The surface this nanobody covers is a mostly helical face of a CdiI immunity protein domain-containing protein from Amycolatopsis. It mixes nonpolar side chains, including leucines, alanines and a phenylalanine, with several acidic residues and an arginine.

Target sequence: MTEFERYLRRAAEYHDDHPDQREGQAAFNQLKRERPDLAAEIRGTDLDPFDDSERLPAFLDHLATRMTRTVHLHPGKATA

Starting nanobody: EVQLVESGGGLVQAGGSLRLSCVASGIISGIKYMAWYRQPPGNERDWVATILGKVNVYADSVKGRFTVSRDNAKNTLYLQMNSLEPEDTATYYCWDIRSQIWGQGTLVTVSS

A model of the two together, with the target as the first chain:
Amino acid sequence: MTEFERYLRRAAEYHDDHPDQREGQAAFNQLKRERPDLAAEIRGTDLDPFDDSERLPAFLDHLATRMTRTVHLHPGKATA
Amino acid sequence: EVQLVESGGGLVQAGGSLRLSCVASGIISGIKYMAWYRQPPGNERDWVATILGKVNVYADSVKGRFTVSRDNAKNTLYLQMNSLEPEDTATYYCWDIRSQIWGQGTLVTVSS
Repeated sequence: MTEFERYLRRAAEYHDDHPDQREGQAAFNQLKRERPDLAAEIRGTDLDPFDDSERLPAFLDHLATRMTRTVHLHPGKATA
Repeated sequence: EVQLVESGGGLVQAGGSLRLSCVASGIISGIKYMAWYRQPPGNERDWVATILGKVNVYADSVKGRFTVSRDNAKNTLYLQMNSLEPEDTATYYCWDIRSQIWGQGTLVTVSS
């Protein structure tokens, strides 16, 4: 599993826990929690989806190119 | 428990279209966070597209050609693939992001 795939799972979990947030807001807030360096780069740029969820496609595409390292699954989950 | 079943794969000529389906069961809150991946022969799985709540996101290689959608009544995720190219040849998988369950895949072969 890649860092980007793990981020997508965590962003989905975060949004379920914060259902009042827009998709772009939740996605940015989750990025800030796990990659504050990338969040700082993106904040206030045209990739920042926080106030504009229409930016999510460009934001997630950018993360997919930056979050490419292989990460391990959670303890207690087996690889299929 | 989540189960995902893909269908709609087959052989198609370059420039053609296919629509893939992924029927989900066991998702209590409905389809909210799901993705399509593909595995070309002899290669690793590549991300294709994601539904993230109300937003659809696409890899650069498929933007403008592929569209994701869902049908709430049928608990089904779709991938509409247009302007298919031989490089789109792969086994296509749906993935439920929350549960991390994968479907078994459906083969798409695009011939020149």

Nothing here has been measured: the structures and all effects on binding are a model's predictions. Residues are numbered sequentially along each chain, not by an antibody scheme. Every edit is in the binder, and each mutant is compared with the parent sequence, the best design up to that point.

What follows from K to Q at position 54 in CDR2, together with R to D at position 98 in CDR3? The mutant ranks worse and is dropped. Binder R98 lies against target A12 and E13 and forms a salt bridge with D16, whereas D98 puts a negative charge beside that aspartate. Binder Q54 keeps the backbone hydrogen bond to target E23 but loses the packing there. Charge repulsion is a likely cost, though neither edit is isolated.

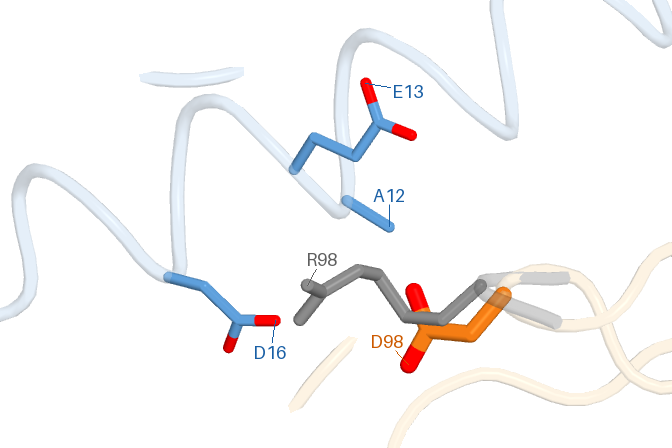
R to D at position 98 near target A12, E13 and D16, with the old side chain gray, the new one orange and target residues blue. Here and below, any dashes link polar atoms that lie close in one sampled model; only those that persist from model to model count as bonds in the text.

How does the binder fare with L to Y at position 52 and V to A at position 55, both in CDR2? It ranks better and becomes the parent sequence. Binder L52 only grazes target E23 and L60, but Y52 settles against L8, A11, A12, E23, L56 and L60 and hydrogen-bonds to the A11 backbone. Binder A55 still meets target L56 and P57. The pose shifts, and binder K32 and Y33 give up their bonds to target D16. The tyrosine's broad contact probably outweighs these losses, although the alanine may contribute.

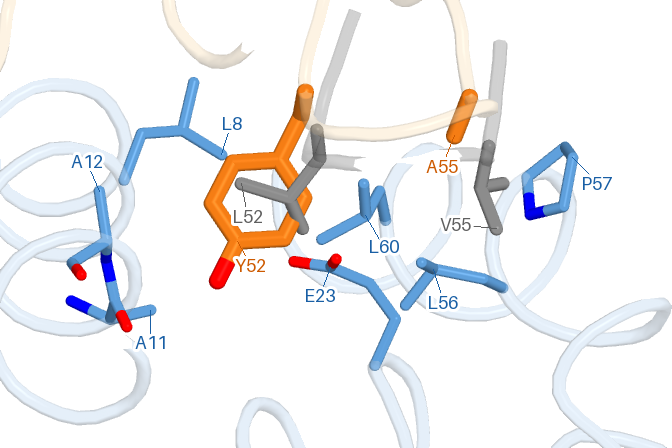
L to Y at position 52 and V to A at position 55, with target L8, A11, A12, E23, L56, P57 and L60.

What about Y to F at position 33 in CDR1, plus I to K at position 97 and R to N at position 98 in CDR3? This mutant ranks about the same, so the parent sequence stays. Lacking a hydroxyl, binder F33 loses the hydrogen bonds to target H15 and E23 and rests against L8, R9 and A12. The salt bridge to target D16 passes from binder position 98 to K97, so gains and losses may cancel.

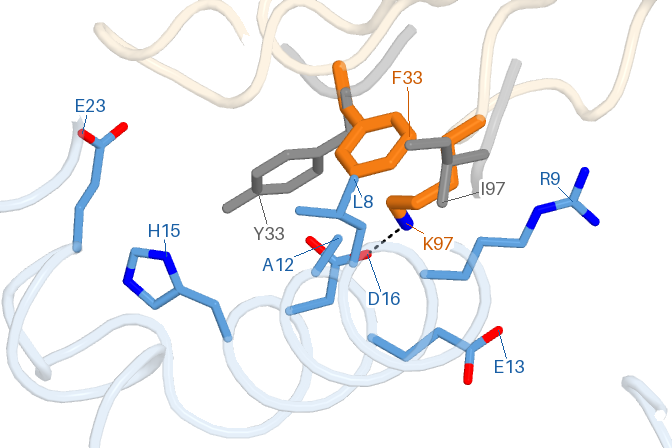
Y to F at position 33 and I to K at position 97, with target L8, R9, A12, H15, D16 and E23.

What is the effect of Y to R at position 52? Binding is predicted to be far weaker, and the tyrosine is kept. The mutant cannot be placed reliably on the target, so there are no new contacts to read. A flexible, charged side chain plausibly suits the target's leucines and alanines much less than an aromatic ring does.

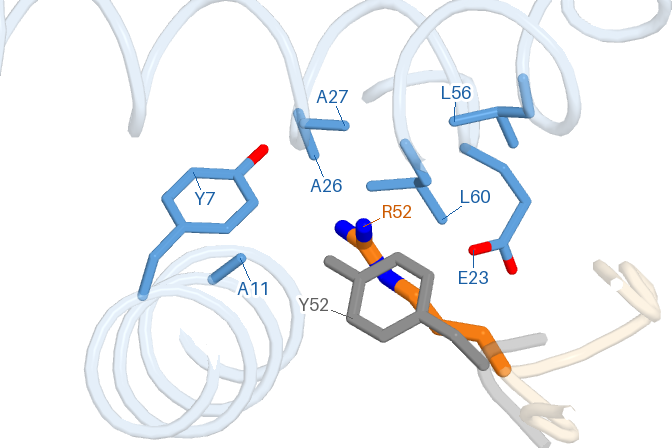
Y to R at position 52, with target A11, E23, L56 and L60.

Where does Y to Q at position 52 rank? It ranks worse and is set aside. Binder Q52 hydrogen-bonds to the backbone of target L8 and touches L8 and L60, but gives up the contacts with A11, A12, E23 and L56. A new hydrogen bond apparently does not replace the surface that the ring covers.

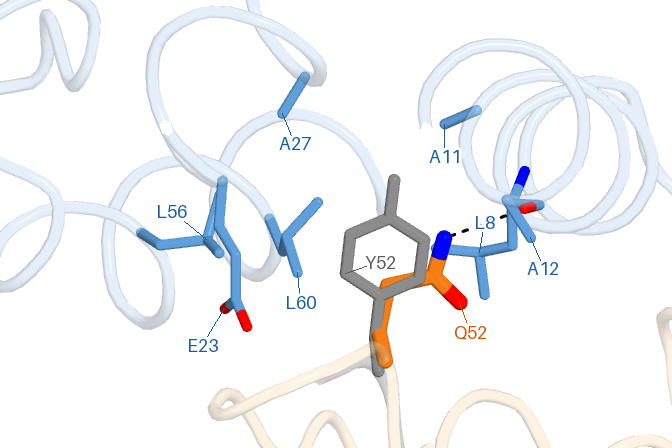
Y to Q at position 52, with target L8, A11, A12, E23, L56 and L60.

What comes of G to S at position 30 in CDR1, A to T at position 55, and Q to E at position 100 in CDR3? The combination ranks worse and is not adopted. Binder E100 gains a salt bridge with target R9, which the glutamine only brushes. Binder T55 still meets target L56 and P57, and position 30 has no lasting contact before or after. Target E23 trades its contacts with binder Y33 for a backbone hydrogen bond with binder K54. These changes do not clearly explain the drop.

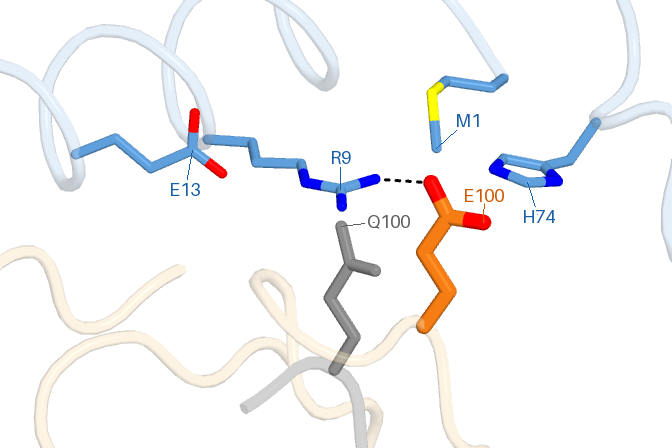
Q to E at position 100, with target M1, R9, E13 and H74.

How does Q to E at position 100 do alongside K to S at position 54 and N to P at position 56? This mutant is predicted to bind more tightly, and all three edits are carried forward. Binder S54 hydrogen-bonds to target E23 through backbone and side chain, where K54 has no steady contact in the parent sequence, and binder Y33 lets go of that glutamate. Binder P56 just reaches target P57 and may stiffen CDR2. Binder E100 again pairs with target R9, despite the nearby E13. Since the previous mutant also has that bridge, the accompanying edits seem to make the difference.

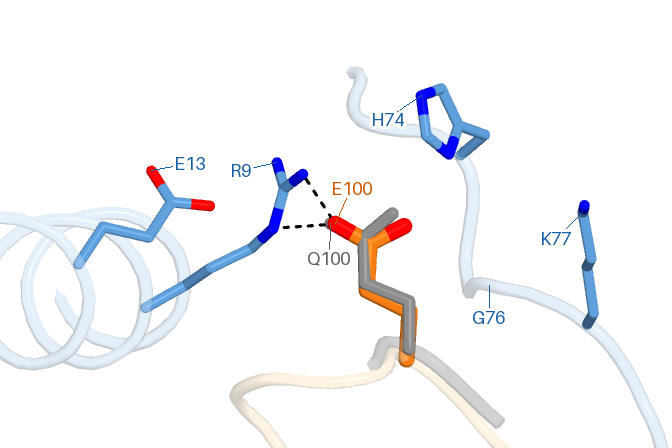
Q to E at position 100, with target R9, E13, H74, G76 and K77.

What happens with Y to I at position 52? The mutant ranks far worse, so the tyrosine stays. In the parent sequence, binder Y52 contacts target A11, A12 and L60 and hydrogen-bonds to the A11 and A12 backbone. Isoleucine only skims target L8, E23, L56 and L60. Being nonpolar appears insufficient here without the tyrosine's reach and hydroxyl.

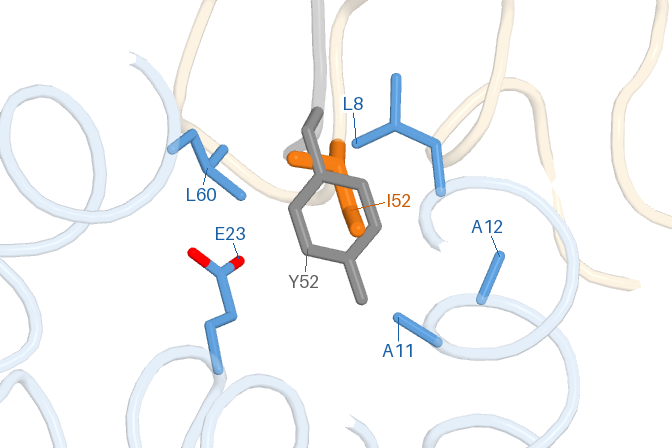
Y to I at position 52, with target L8, A11, A12, E23 and L60.

How does V to L at position 57 in CDR2 compare? It ranks better and joins the parent sequence. Leucine keeps the valine's contacts with target F4 and L60 and extends to D61. Elsewhere, binder I97 gains target L8 and binder R98 gains target A12, while some contacts lapse, including that of binder W47 with target F4. The longer side chain probably fills this nonpolar patch more fully.

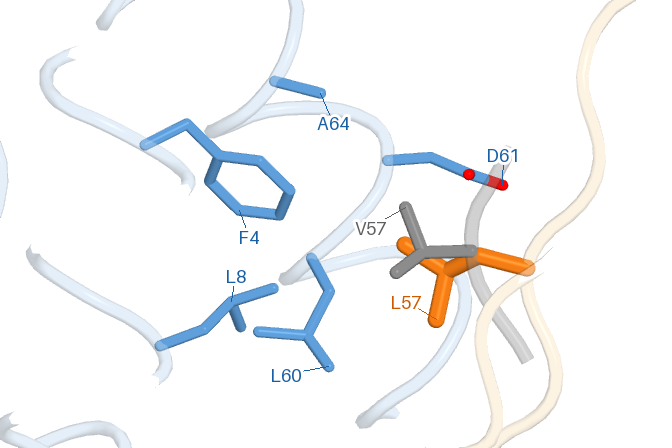
V to L at position 57, with target F4, L8, L60, D61 and A64.

What does A to D at position 55 do? The mutant is predicted to bind far more weakly and is discarded. Binder A55 sits against target L56 and P57, and with aspartate no dependable pose emerges. One likely reason is the cost of stripping water from a charge beside nonpolar residues that offer it no partner.

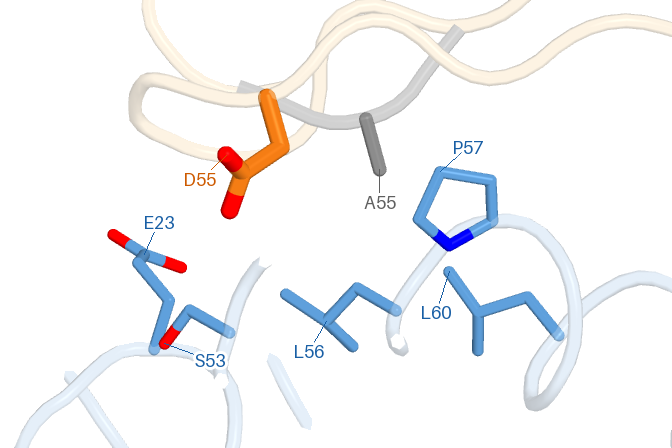
A to D at position 55, with target E23, S53, L56, P57 and L60.

Where do Y to Q at position 52, S to K at position 54 and I to S at position 97 leave the design? It ranks far worse, and the parent sequence stands. The edits remove the binder's Y52 ring, the serine hydroxyl that bonds to target E23, and the isoleucine that lies against target L8 and R9. The new pose is too uncertain to interpret. Glutamine at 52 is unfavorable alone in an earlier parent sequence, so it probably accounts for some of the loss.

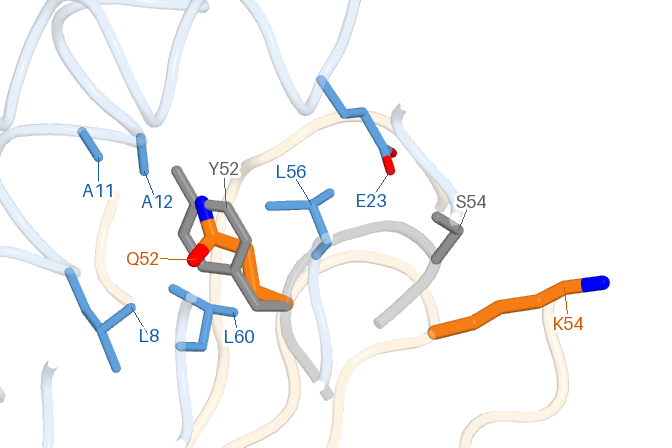
Y to Q at position 52 and S to K at position 54, with target L8, A11, A12, E23, L56 and L60.

What results from A to T at position 55, L to A at position 57 and S to R at position 99? Predicted binding is far weaker, and none of the edits is kept. Binder A57 touches target F4 and L8 but no longer L60 or D61, while binder T55 adds contact with target L60. Position 99 in CDR3 makes no steady contact either way. The binder shifts, and its Y52 loses the hydrogen bonds to the target backbone, suggesting that side-chain sizes at 55 and 57 help to seat the tyrosine.

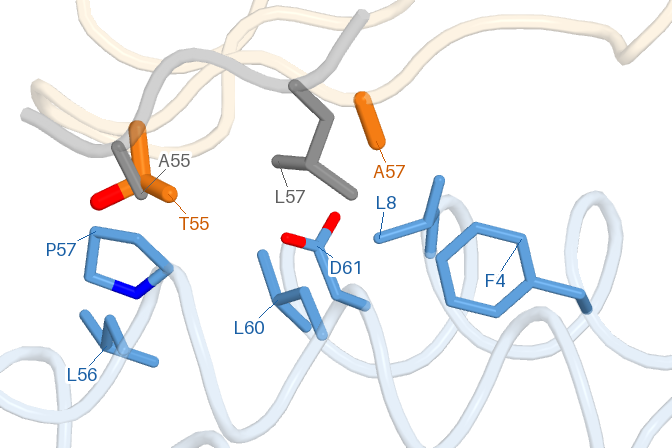
A to T at position 55 and L to A at position 57, with target F4, L8, L56, P57, L60 and D61.

How do Y to M at position 52 and E to Q at position 100 fare together? They rank far worse and are dropped. Methionine preserves contact with target L8, A11, A12 and L60, but loses L56 and the backbone hydrogen bonds. Binder Q100 still touches target R9 without the salt bridge. Both polar losses may matter, and new bonds from binder K32 and Y33 to target D16 do not rescue the mutant.

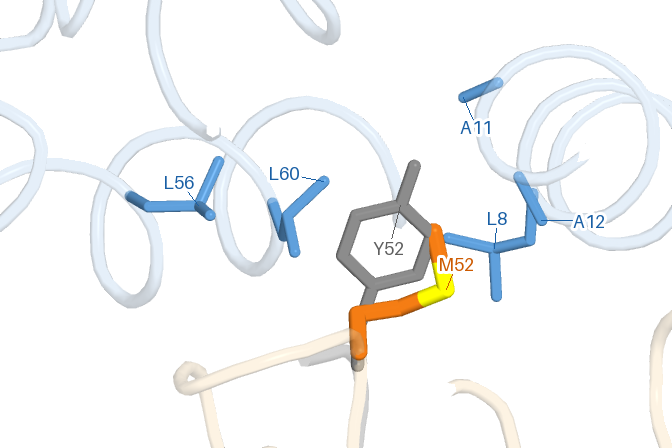
Y to M at position 52, with target L8, A11, A12, L56 and L60.

What is predicted for Y to I at position 33 with R to V at position 98? The mutant is expected to bind far more weakly, leaving the parent sequence unchanged. Binder I33 retains target A12 and adds L8, but binder V98 loses target A12 and the D16 salt bridge and scarcely reaches R9. The pose moves, and binder K32 pairs with target D16 instead. A bridge from there seems unable to make up for the combined changes.

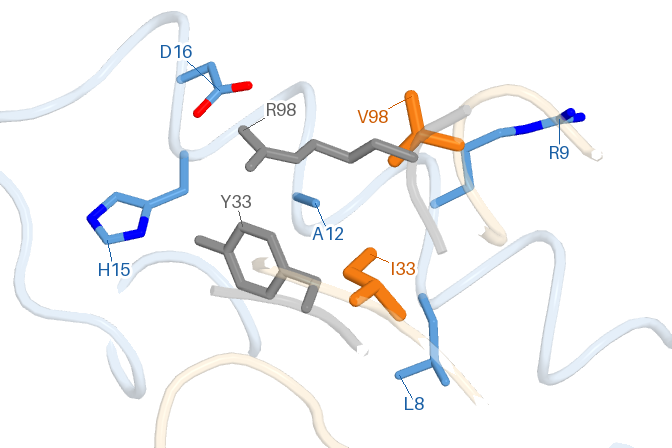
Y to I at position 33 and R to V at position 98, with target L8, R9, A12, H15 and D16.

What does G to S at position 30 do on its own? It ranks better and is carried forward. Neither residue makes lasting contact with the target, so the contacts do not explain the gain. Serine allows fewer backbone conformations than glycine and might steady CDR1, but that is conjecture.

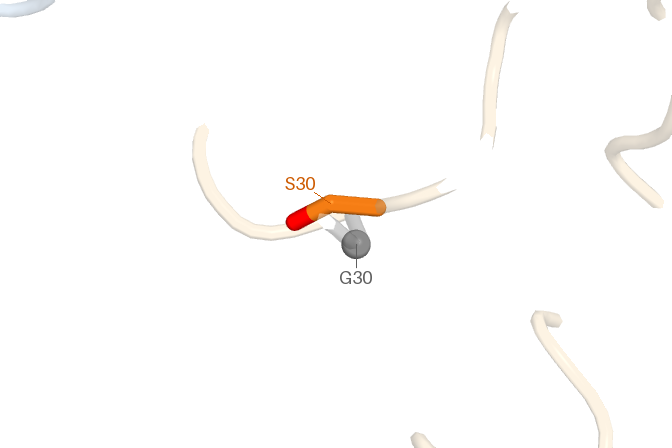
G to S at position 30, with no target residue close enough to be drawn.

How does a mutant with Y to L at position 52, G to K at position 53 and R to S at position 98 rank? It ranks far worse and is rejected. Gone are the tyrosine that bonds to target A11 and A12 and the arginine that pairs with target D16, while a long lysine replaces a glycine that just grazes target E23. With no trustworthy pose, the loss cannot be divided among the edits.

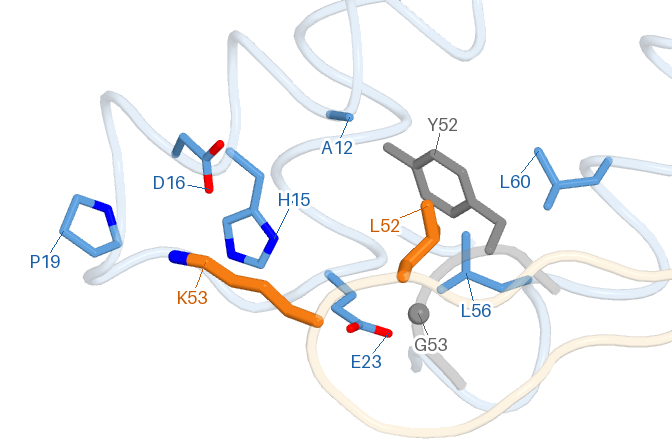
Y to L at position 52 and G to K at position 53, with target A12, H15, D16, E23, L56 and L60.

What about T to Y at position 50 in CDR2 and E to Y at position 100? The pair ranks worse and is not retained. Binder Y50 lies against target F4 and L8, where threonine hardly reaches L8. Binder Y100 contacts target M1 and R9 but cannot form the glutamate's salt bridge. Losing that charge pair may outweigh the added contacts, which include a bridge from binder K63 to target D61, or the ring at 50 may carry its own cost.

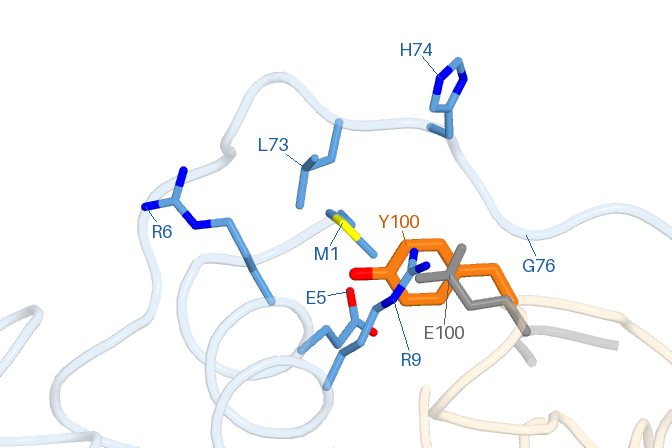
E to Y at position 100, with target M1, E5, R6 and R9.

What follows from Y to G at position 33? The mutant is predicted to bind far more weakly, so Y33 remains. The tyrosine rests on target A12, whereas glycine makes no steady contact. Binder K32 takes up contacts with target A12 and H15, and binder Y52 loses target L56. So large an effect suggests that the ring also supports the surrounding interface, or that glycine loosens the loop.

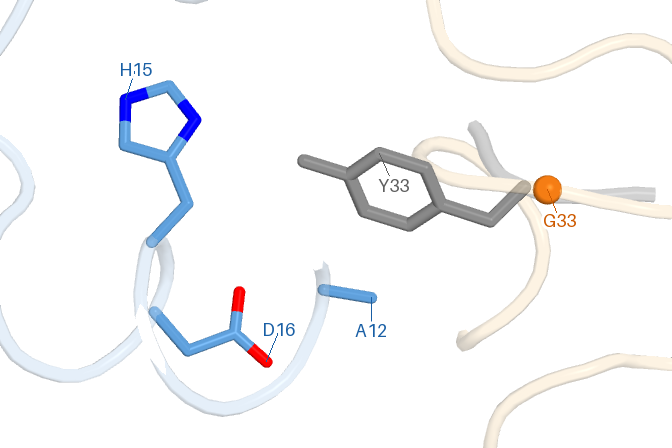
Y to G at position 33, with target A12, H15 and D16.

How does the design respond to Y to L at position 33 and S to D at position 54? It ranks worse, and the parent sequence holds. Binder L33 meets target L8 and R9 instead of A12, while binder I97 loses those same partners. Binder D54 gives up the serine's hydrogen bonds to target E23 and hardly contacts it, as might be expected of two acids. Either edit could be responsible.

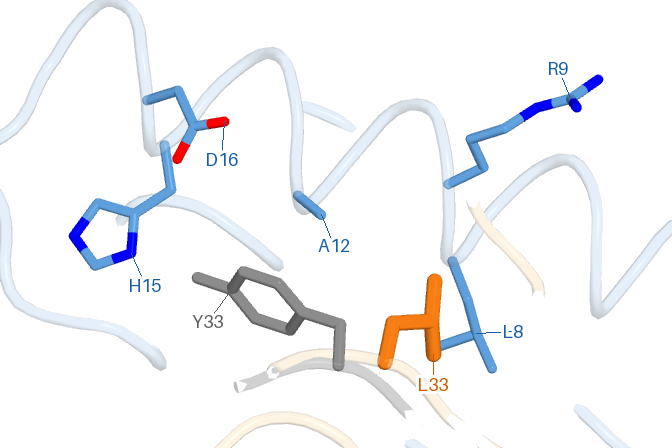
Y to L at position 33, with target L8, R9, A12, H15 and D16.

The best design overall ranks far better than the start, and its interface is predicted with confidence. It carries G to S at position 30, L to Y at position 52, K to S at position 54, V to A at position 55, N to P at position 56, V to L at position 57 and Q to E at position 100.

Final sequence: EVQLVESGGGLVQAGGSLRLSCVASGIISSIKYMAWYRQPPGNERDWVATIYGSAPLYADSVKGRFTVSRDNAKNTLYLQMNSLEPEDTATYYCWDIRSEIWGQGTLVTVSS

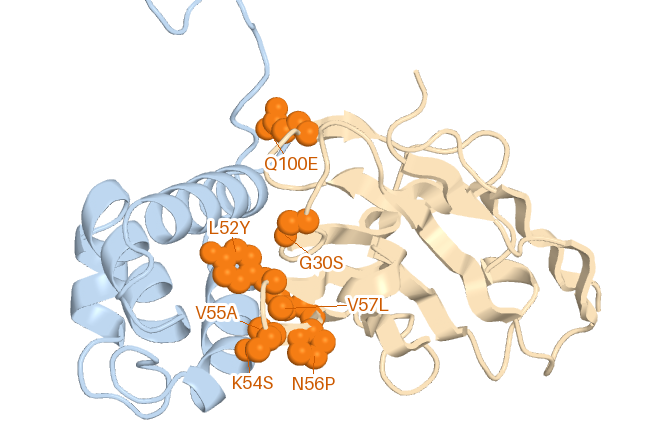
The whole final complex, with the target pale blue, the binder pale orange and side chains that differ from the start shown as orange spheres.

Against this target, the predictions favor a CDR2 that covers the nonpolar helical surface. Tyrosine at binder position 52 is central, lying against target L8, A11, A12, L56 and L60 while hydrogen-bonding to the backbone. Arginine, glutamine and isoleucine each rank worse there as single edits. Leucine is preferred to valine at binder position 57, against target F4 and L60, and a small alanine at 55 suits target L56 and P57.

Around that core, the favored design matches the target's charged residues: binder S54 hydrogen-bonds to target E23, binder R98 pairs with target D16, and binder E100 pairs with target R9, though the evidence for each comes from combined edits. It also keeps binder Y33 on target A12, binder I97 on target L8 and R9, and the hydrogen bond from framework Y37 to target E5. Serine at binder position 30 helps without any steady contact.

The predictions argue against replacing Y52, putting aspartate at 55 or reducing position 33 to glycine. Less directly, they disfavor acids at binder positions 54 and 98, which face acids on the target, and added bulk that comes at the expense of a salt bridge.